# Fitting a helical minibinder to a NIPSNAP domain

The target, from a NIPSNAP domain-containing protein: MTSQLRIYTMKPGAMEPFVALWREHVVPARAVYGFGVTGSWTTPDGAEFVWVVEFDGDLAAFEAADKAYYDSPERAALPTSPAEYIASMDLRMLAPVA

The starting binder, 94 residues long: HLSKGELRRRLREVQEEADEYIERFAREIKALRRKFRARVEAVEARYKGRKAERKIEALEREFERERDEAAARYLPRYAEYLEQLAEIRRELEQ

In silico complex, binder last:
Amino acid sequence: MTSQLRIYTMKPGAMEPFVALWREHVVPARAVYGFGVTGSWTTPDGAEFVWVVEFDGDLAAFEAADKAYYDSPERAALPTSPAEYIASMDLRMLAPVA
Amino acid sequence: HLSKGELRRRLREVQEEADEYIERFAREIKALRRKFRARVEAVEARYKGRKAERKIEALEREFERERDEAAARYLPRYAEYLEQLAEIRRELEQ
């Protein structure tokens, strides 16, 4: 199991439309390529969207699936680019605590 | 005409149904990927070199076909949920 922490700082006013895009389009498109959602959150000030994406495989398999997703017709078919809502990203690979 | 409260209640219900539907899709894809991984492991246990590579390539093509077939079953139906949600949201704005 390989997981990635994703922290998005949202542009002003973008949280609600972003969450709708994410839930309705990003999650299903990711699911085609084997990604799941461990969890999702917002910070109390409403400024950040936080989620953990997971893949049942090692890091190399995660990276290959991630490339396949970003190159995919499903990703290209999103009605709006997530980047239109996001001011900045912090993405970190996670290792389980054994 | 539904009241605003009734519309918000229906919005939540349709959203929950849509979420459950896409979770079923995700579980099906995970099961297909688990099956693929197990078959690759069996090939690697029995074959080496170019022969193993060719067998794994065939397994990859089979997995990709099964994945795309599942997406074709699920995603059009999921789009119907999205249309339902959009309609309820439009009614809430009236």
């Amino acid at each position: 199991m390989t997981s990635q922490l994703r922290i998005y700082t949202m542009k002003p006013g973008a949280m609600e439309p972003f969450v709708a895009l994410w839930r309705e389009h990003v999650v299903p498109a990711r699911a085609v390529y084997g990604f799941g959602v461990t969890g999702s959150w917002t910070t109390p000030d409403g400024a950040e969207f936080v989620w953990v994406v997971e893949f049942d495989g090692d890091l190399a398999a995660f990276e290959a699936a991630d490339k396949a997703y970003y190159d995919s017709p499903e990703r290209a078919a999103l009605p709006t680019s997530p980047a239109e809502y996001i001011a900045s990203m912090d993405l970190r690979m996670l290792a389980p605590v054994a | 005409h539904l009241s605003k409260g009734e519309l918000r209640r229906r919005l939540r219900e349709v959203q929950e149904e849509a979420d459950e539907y896409i979770e079923r899709f995700a579980r099906e894809i995970k099961a297909l990927r688990r099956k693929f991984r197990a078959r690759v492991e069996a090939v690697e246990a029995r074959y080496k070199g170019r022969k193993a590579e060719r067998k794994i390539e065939a397994l990859e093509r089979e997995f990709e076909r099964e994945r795309d077939e599942a997406a074709a079953r699920y995603l059009p139906r999921y789009a119907e949920y999205l249309e339902q949600l959009a309609e309820i949201r439009r009614e809430l704005e009236q």

The site follows a target helix from charged Arg23 and Glu24, past His25, to a nonpolar patch of Val27, Pro28, Ala31 and Val32. Beyond it lie Tyr33, Gly34, Phe55 and the loop residue Asp56. The binder meets this surface with two helices.

Nothing here is tested at the bench: structures and effects on binding are all a model's predictions. Each step mutates the current lead, the best binder so far, and is judged against it.

## Around the target's Asp56 loop

What does R37P do, given that the binder's Arg37, on helix 1, forms a salt bridge with target Asp56 and hydrogen-bonds to its backbone? Predicted binding is about unchanged, and the starting design remains the lead. Pro37 has no lasting contact, and binder Arg33 loses its hydrogen bond to target Tyr33. The contacts do not explain why this costs so little.

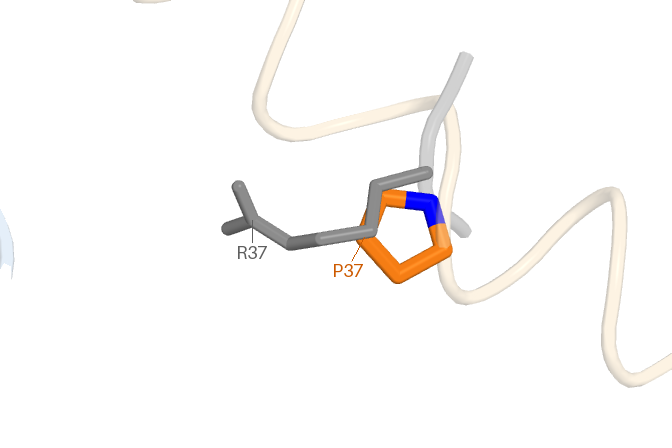
R37P, with the old binder laid onto the new pose, the old side chain gray and the new one orange; target residues, blue in the close-ups, are too distant to draw here. Dashes in these pictures mark polar contacts in a single prediction; the text follows the consensus of the predictions, so the two can differ.

Binder Arg33 bonds to the backbone of target Tyr33 and rests against Phe55, so how does R33K fare? It brings a predicted loss. The model cannot place this binder reliably; perhaps lysine, despite its matching charge, is a poor substitute for arginine's flat, hydrogen-bonding tip.

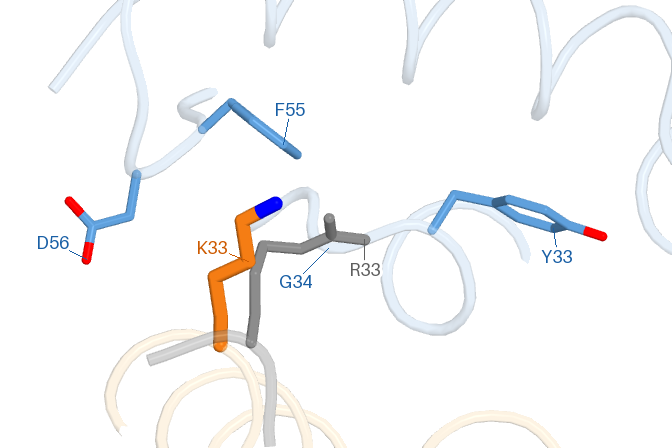
R33K beside target Tyr33, Gly34, Phe55 and Asp56.

What follows from K30R with Y78H, when binder Lys30 pairs with target Glu54, and binder Tyr78, on helix 2, lies against target Glu24 and Pro28? The result is a large predicted gain, and this becomes the current lead. Arg30 only grazes target Gly34, Gly36 and Asp56, while His78 keeps tyrosine's partners. Elsewhere, binder Asp19 gains a salt bridge to target Arg23. A shift in seating may be responsible, but neither mutation can be credited alone.

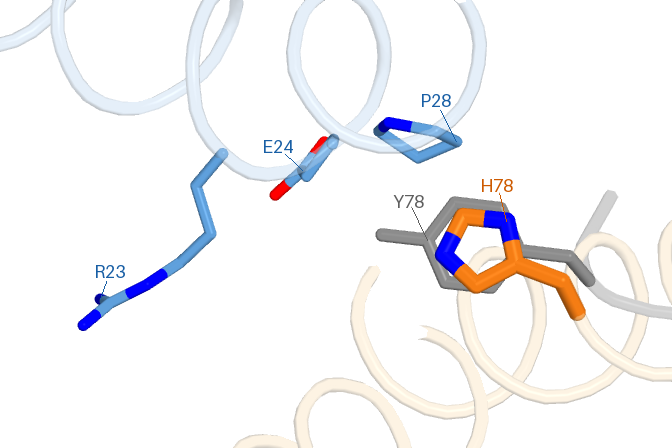
Y78H with target Arg23, Glu24 and Pro28.

How does R30I affect a position whose arginine just brushes target Gly34, Gly36 and Asp56? The model predicts a large loss. Ile30 still skims Gly34 and Asp56, but binder Arg33 loses its backbone hydrogen bond. Since that bond also vanishes harmlessly with R37P, a likelier reason is that this acidic neighborhood prefers a long, positive side chain.

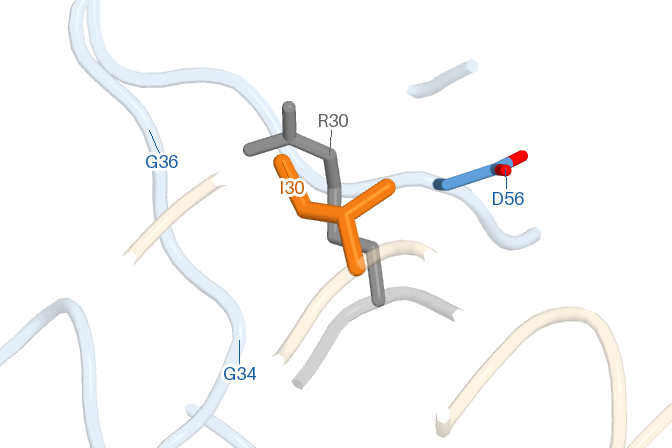
R30I near target Gly34, Gly36 and Asp56.

## Helix 2 and the nonpolar patch

What if R37N and R67M come together, altering the binder arginines that engage target Asp56 and Val32, respectively? A large predicted loss follows, with no dependable bound arrangement. The earlier tolerance of proline at 37 casts suspicion on position 67, though the pair does not isolate it.

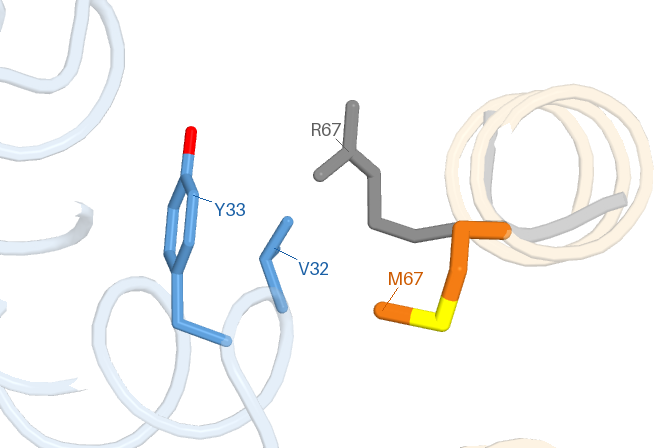
R67M next to target Val32 and Tyr33.

Does Y81F matter, when binder Tyr81 has no persistent contact with the target? The prediction holds level, and the mutation is not kept. Phe81 also stays off the target, suggesting that the hydroxyl contributes little. Binder Leu85 picks up contact with target Glu24, to no evident benefit.

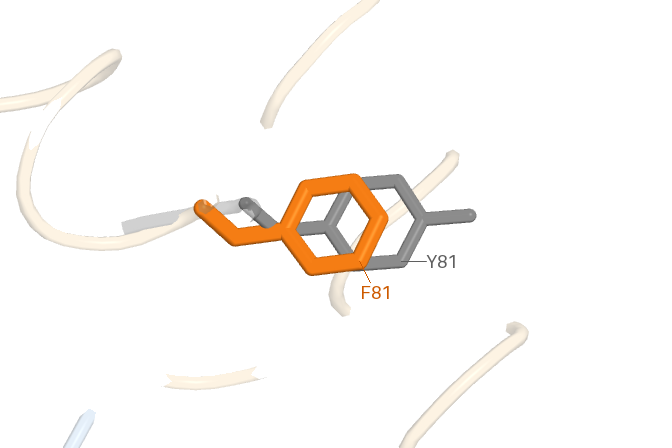
Y81F, with no target residue near enough to draw.

What about R37N with R67L, again replacing the binder's partners for target Asp56 and Val32? This too is a large predicted loss, and the binder's placement is uncertain. Leucine, like methionine, might seem suited to valine, but arginine can pack with its stem while keeping a charged tip in water. That may matter here, although the shared Asn37 could also be at fault.

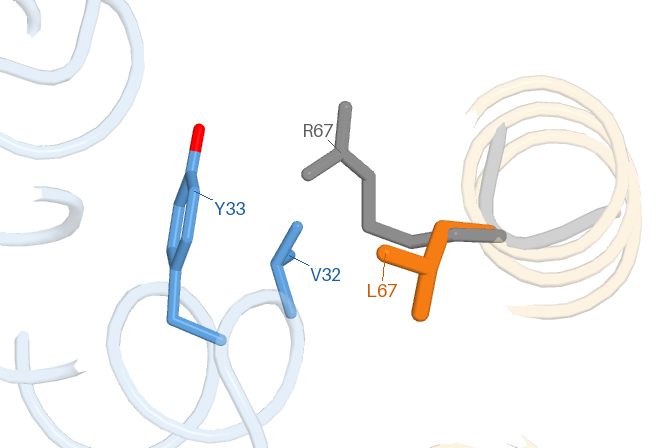
R67L laid onto the earlier design's pose, with target Val32 and Tyr33.

Binder Ala26 lightly meets target Ala31 and Phe35, and binder His78 sits against target Glu24 and Pro28; what do A26I and H78F do together? They produce a large predicted loss, leaving no trustworthy pose to inspect. Isoleucine may crowd a close approach, or phenylalanine may lack the polarity useful beside Glu24. The two effects cannot be separated.

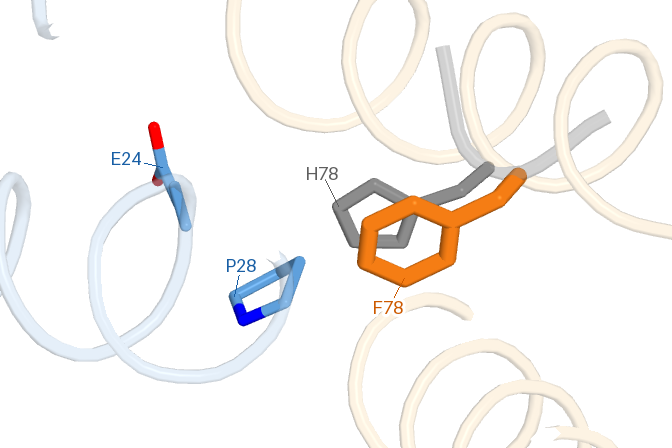
H78F laid onto the earlier design's pose, with target Glu24 and Pro28.

## Along helix 1

How does Q15D fare where binder Gln15 leans on target Arg23? It gives a predicted loss. Asp15 hardly reaches the arginine, so its shorter side chain apparently gives up packing without earning a salt bridge. Nearby target Glu24 may also repel it.

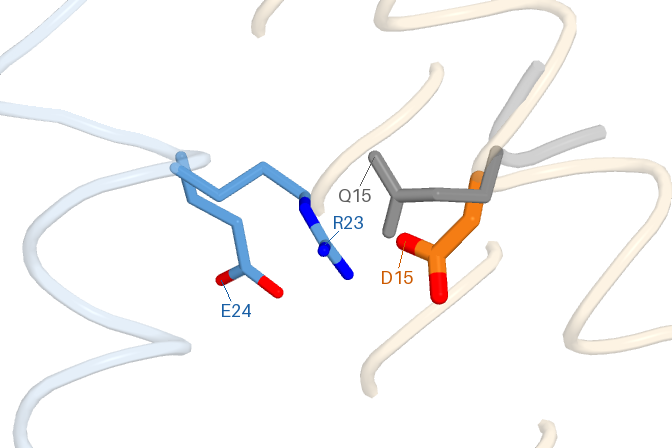
Q15D beside target Arg23 and Glu24.

What comes of I29V with R37K, when binder Ile29 skims target Ala31, Val32 and Gly34, and binder Arg37 holds target Asp56? There is no appreciable predicted change, so the current lead stands. Val29 keeps the same light contacts, Lys37 has no stable partner, and binder Ile22 gains contact with target Val27. Once more, the bonds from position 37 appear dispensable.

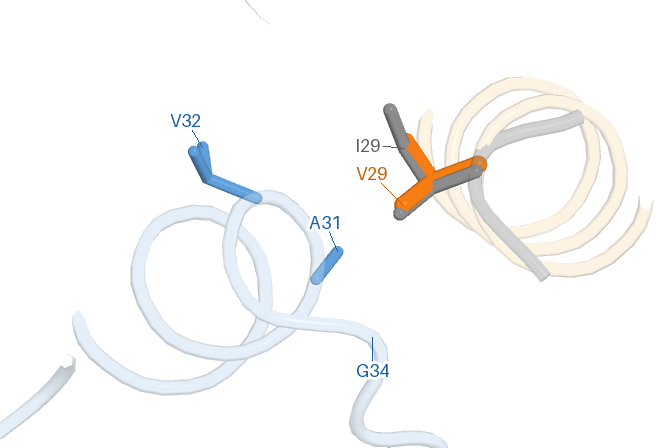
I29V with target Ala31, Val32 and Gly34.

What happens when R33Q removes the charge from the binder residue that meets target Phe55 and the Tyr33 backbone? Predicted binding stays much the same, and arginine is retained. Gln33 preserves both the packing and the hydrogen bond. Taken with the lysine result in the starting design, this suggests that a flat, hydrogen-donating end matters more than charge.

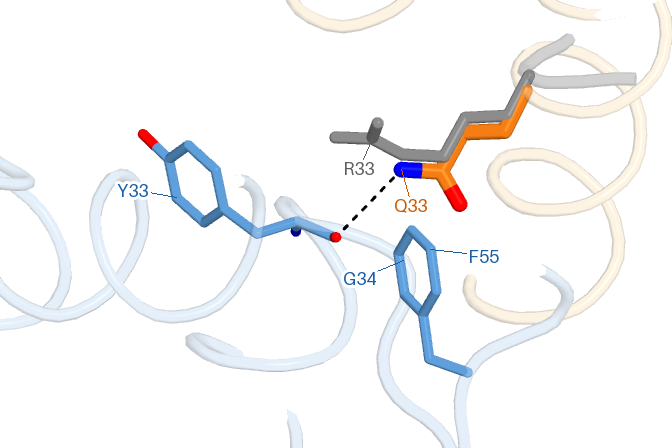
R33Q beside target Tyr33, Gly34 and Phe55.

Binder Asp19 forms a salt bridge with target Arg23, so what is the effect of D19I? The predicted loss is large. Ile19 touches Arg23 but cannot balance its charge, and binder Gln15 loses contact with the same arginine. The charge pair probably helps anchor this end of the helix.

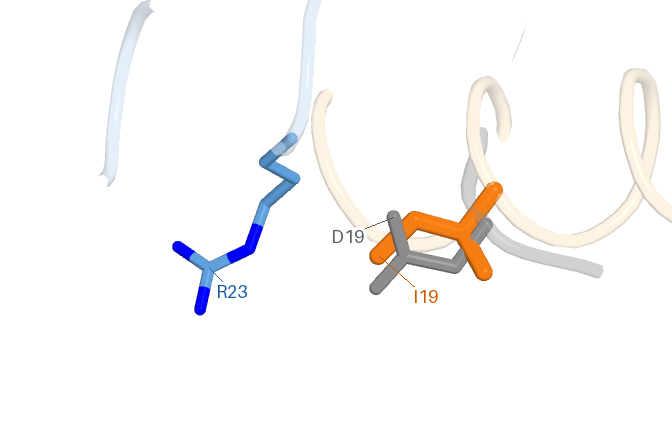
D19I facing target Arg23.

## Around the target's Glu24 and Pro28

What does Q15Y do in place of the binder glutamine that rests on target Arg23? It yields a predicted gain and becomes the current lead. Tyr15 lies against both Arg23 and Glu24 and hydrogen-bonds to the latter, while binder Leu85 also meets Glu24. A broad ring with a polar tip seems to supply the reach that aspartate lacks.

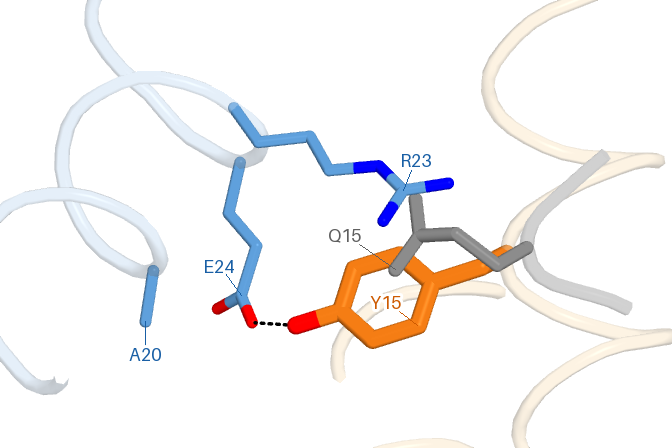
Q15Y with target Ala20, Arg23 and Glu24.

How does L82Q turn out, making polar a helix 2 residue that presses on target Glu24? The step ends in a large predicted loss. Gln82 still meets Glu24, binder His78 gains a bond to that residue's backbone, and binder Ile22 reaches target Val27. However, binder Tyr15 loses both its packing and its hydrogen bond with Glu24. Leucine may help hold the glutamate where tyrosine can use it.

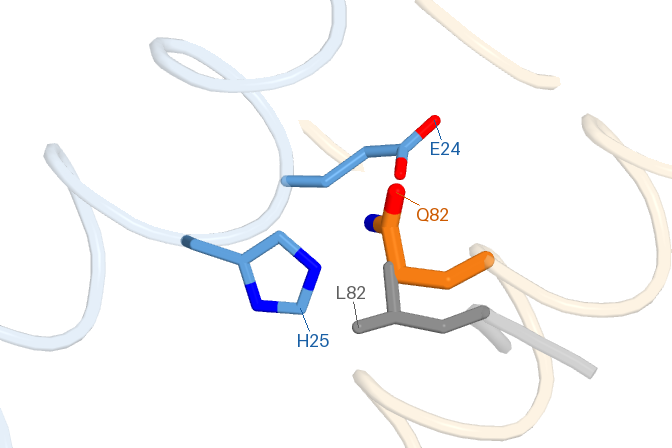
L82Q next to target Glu24 and His25.

What results from Y15I with R34E, when binder Tyr15 engages target Arg23 and Glu24, and binder Arg34 forms a salt bridge with target Asp56? Together they cause a large predicted loss. Ile15 keeps only Arg23, and Glu34 puts a negative charge beside Asp56, although binder His78 gains packing against Glu24. Either the missing tyrosine contacts or the repulsion could account for the decline.

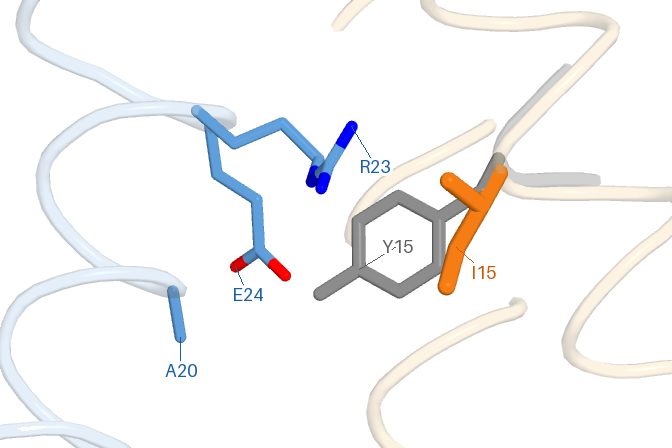
Y15I with target Ala20, Arg23 and Glu24.

Binder Ile22 sits against target Pro28; what does moving its branch point through I22L do? The model predicts a gain, making this the current lead. Leu22 itself only brushes target Val27, Pro28 and Ala31. On helix 2, however, binder Tyr74 now meets Pro28, His78 bonds to the target's Glu24 backbone, and Leu82 reaches target His25. Leucine plausibly lets the neighboring helix settle more snugly.

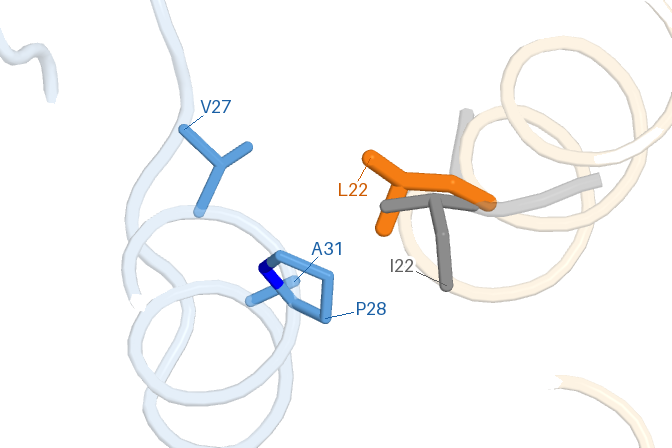
I22L near target Val27, Pro28 and Ala31.

## The whole interface

The best design carries K30R, Y78H, Q15Y and I22L, with a confidently modelled interface and a large predicted gain over the start.

Its sequence: HLSKGELRRRLREVYEEADEYLERFAREIRALRRKFRARVEAVEARYKGRKAERKIEALEREFERERDEAAARYLPRHAEYLEQLAEIRRELEQ

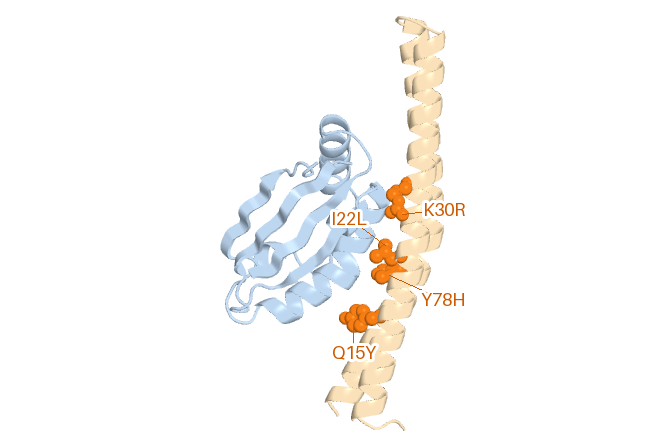
The final complex, with the target pale blue, the binder pale orange and side chains that differ from the start as orange spheres.

At the target's Arg23 and Glu24, the predictions favor an acid at binder position 19, a hydrogen-bonding aromatic at 15 and leucine at 82. Binder His78, Leu85 and Arg89 surround Glu24 with a backbone hydrogen bond, packing and a salt bridge, though none is tested alone.

Over the nonpolar patch, they favor leucine over isoleucine at binder position 22, with Phe25, Arg67, Ala71 and Tyr74 covering the surface. Toward target Phe55 and Asp56, they favor a long positive side chain at binder position 30 and arginine or glutamine at 33, while 37 is more forgiving than its contacts suggest.

The predictions argue against isoleucine at binder positions 19 or 30, aspartate at 15, lysine at 33 and glutamine at 82. Replacing Arg67, adding bulk at 26, and placing phenylalanine at 78, isoleucine at 15 or an acid at 34 also look risky, but that evidence comes only from paired mutations.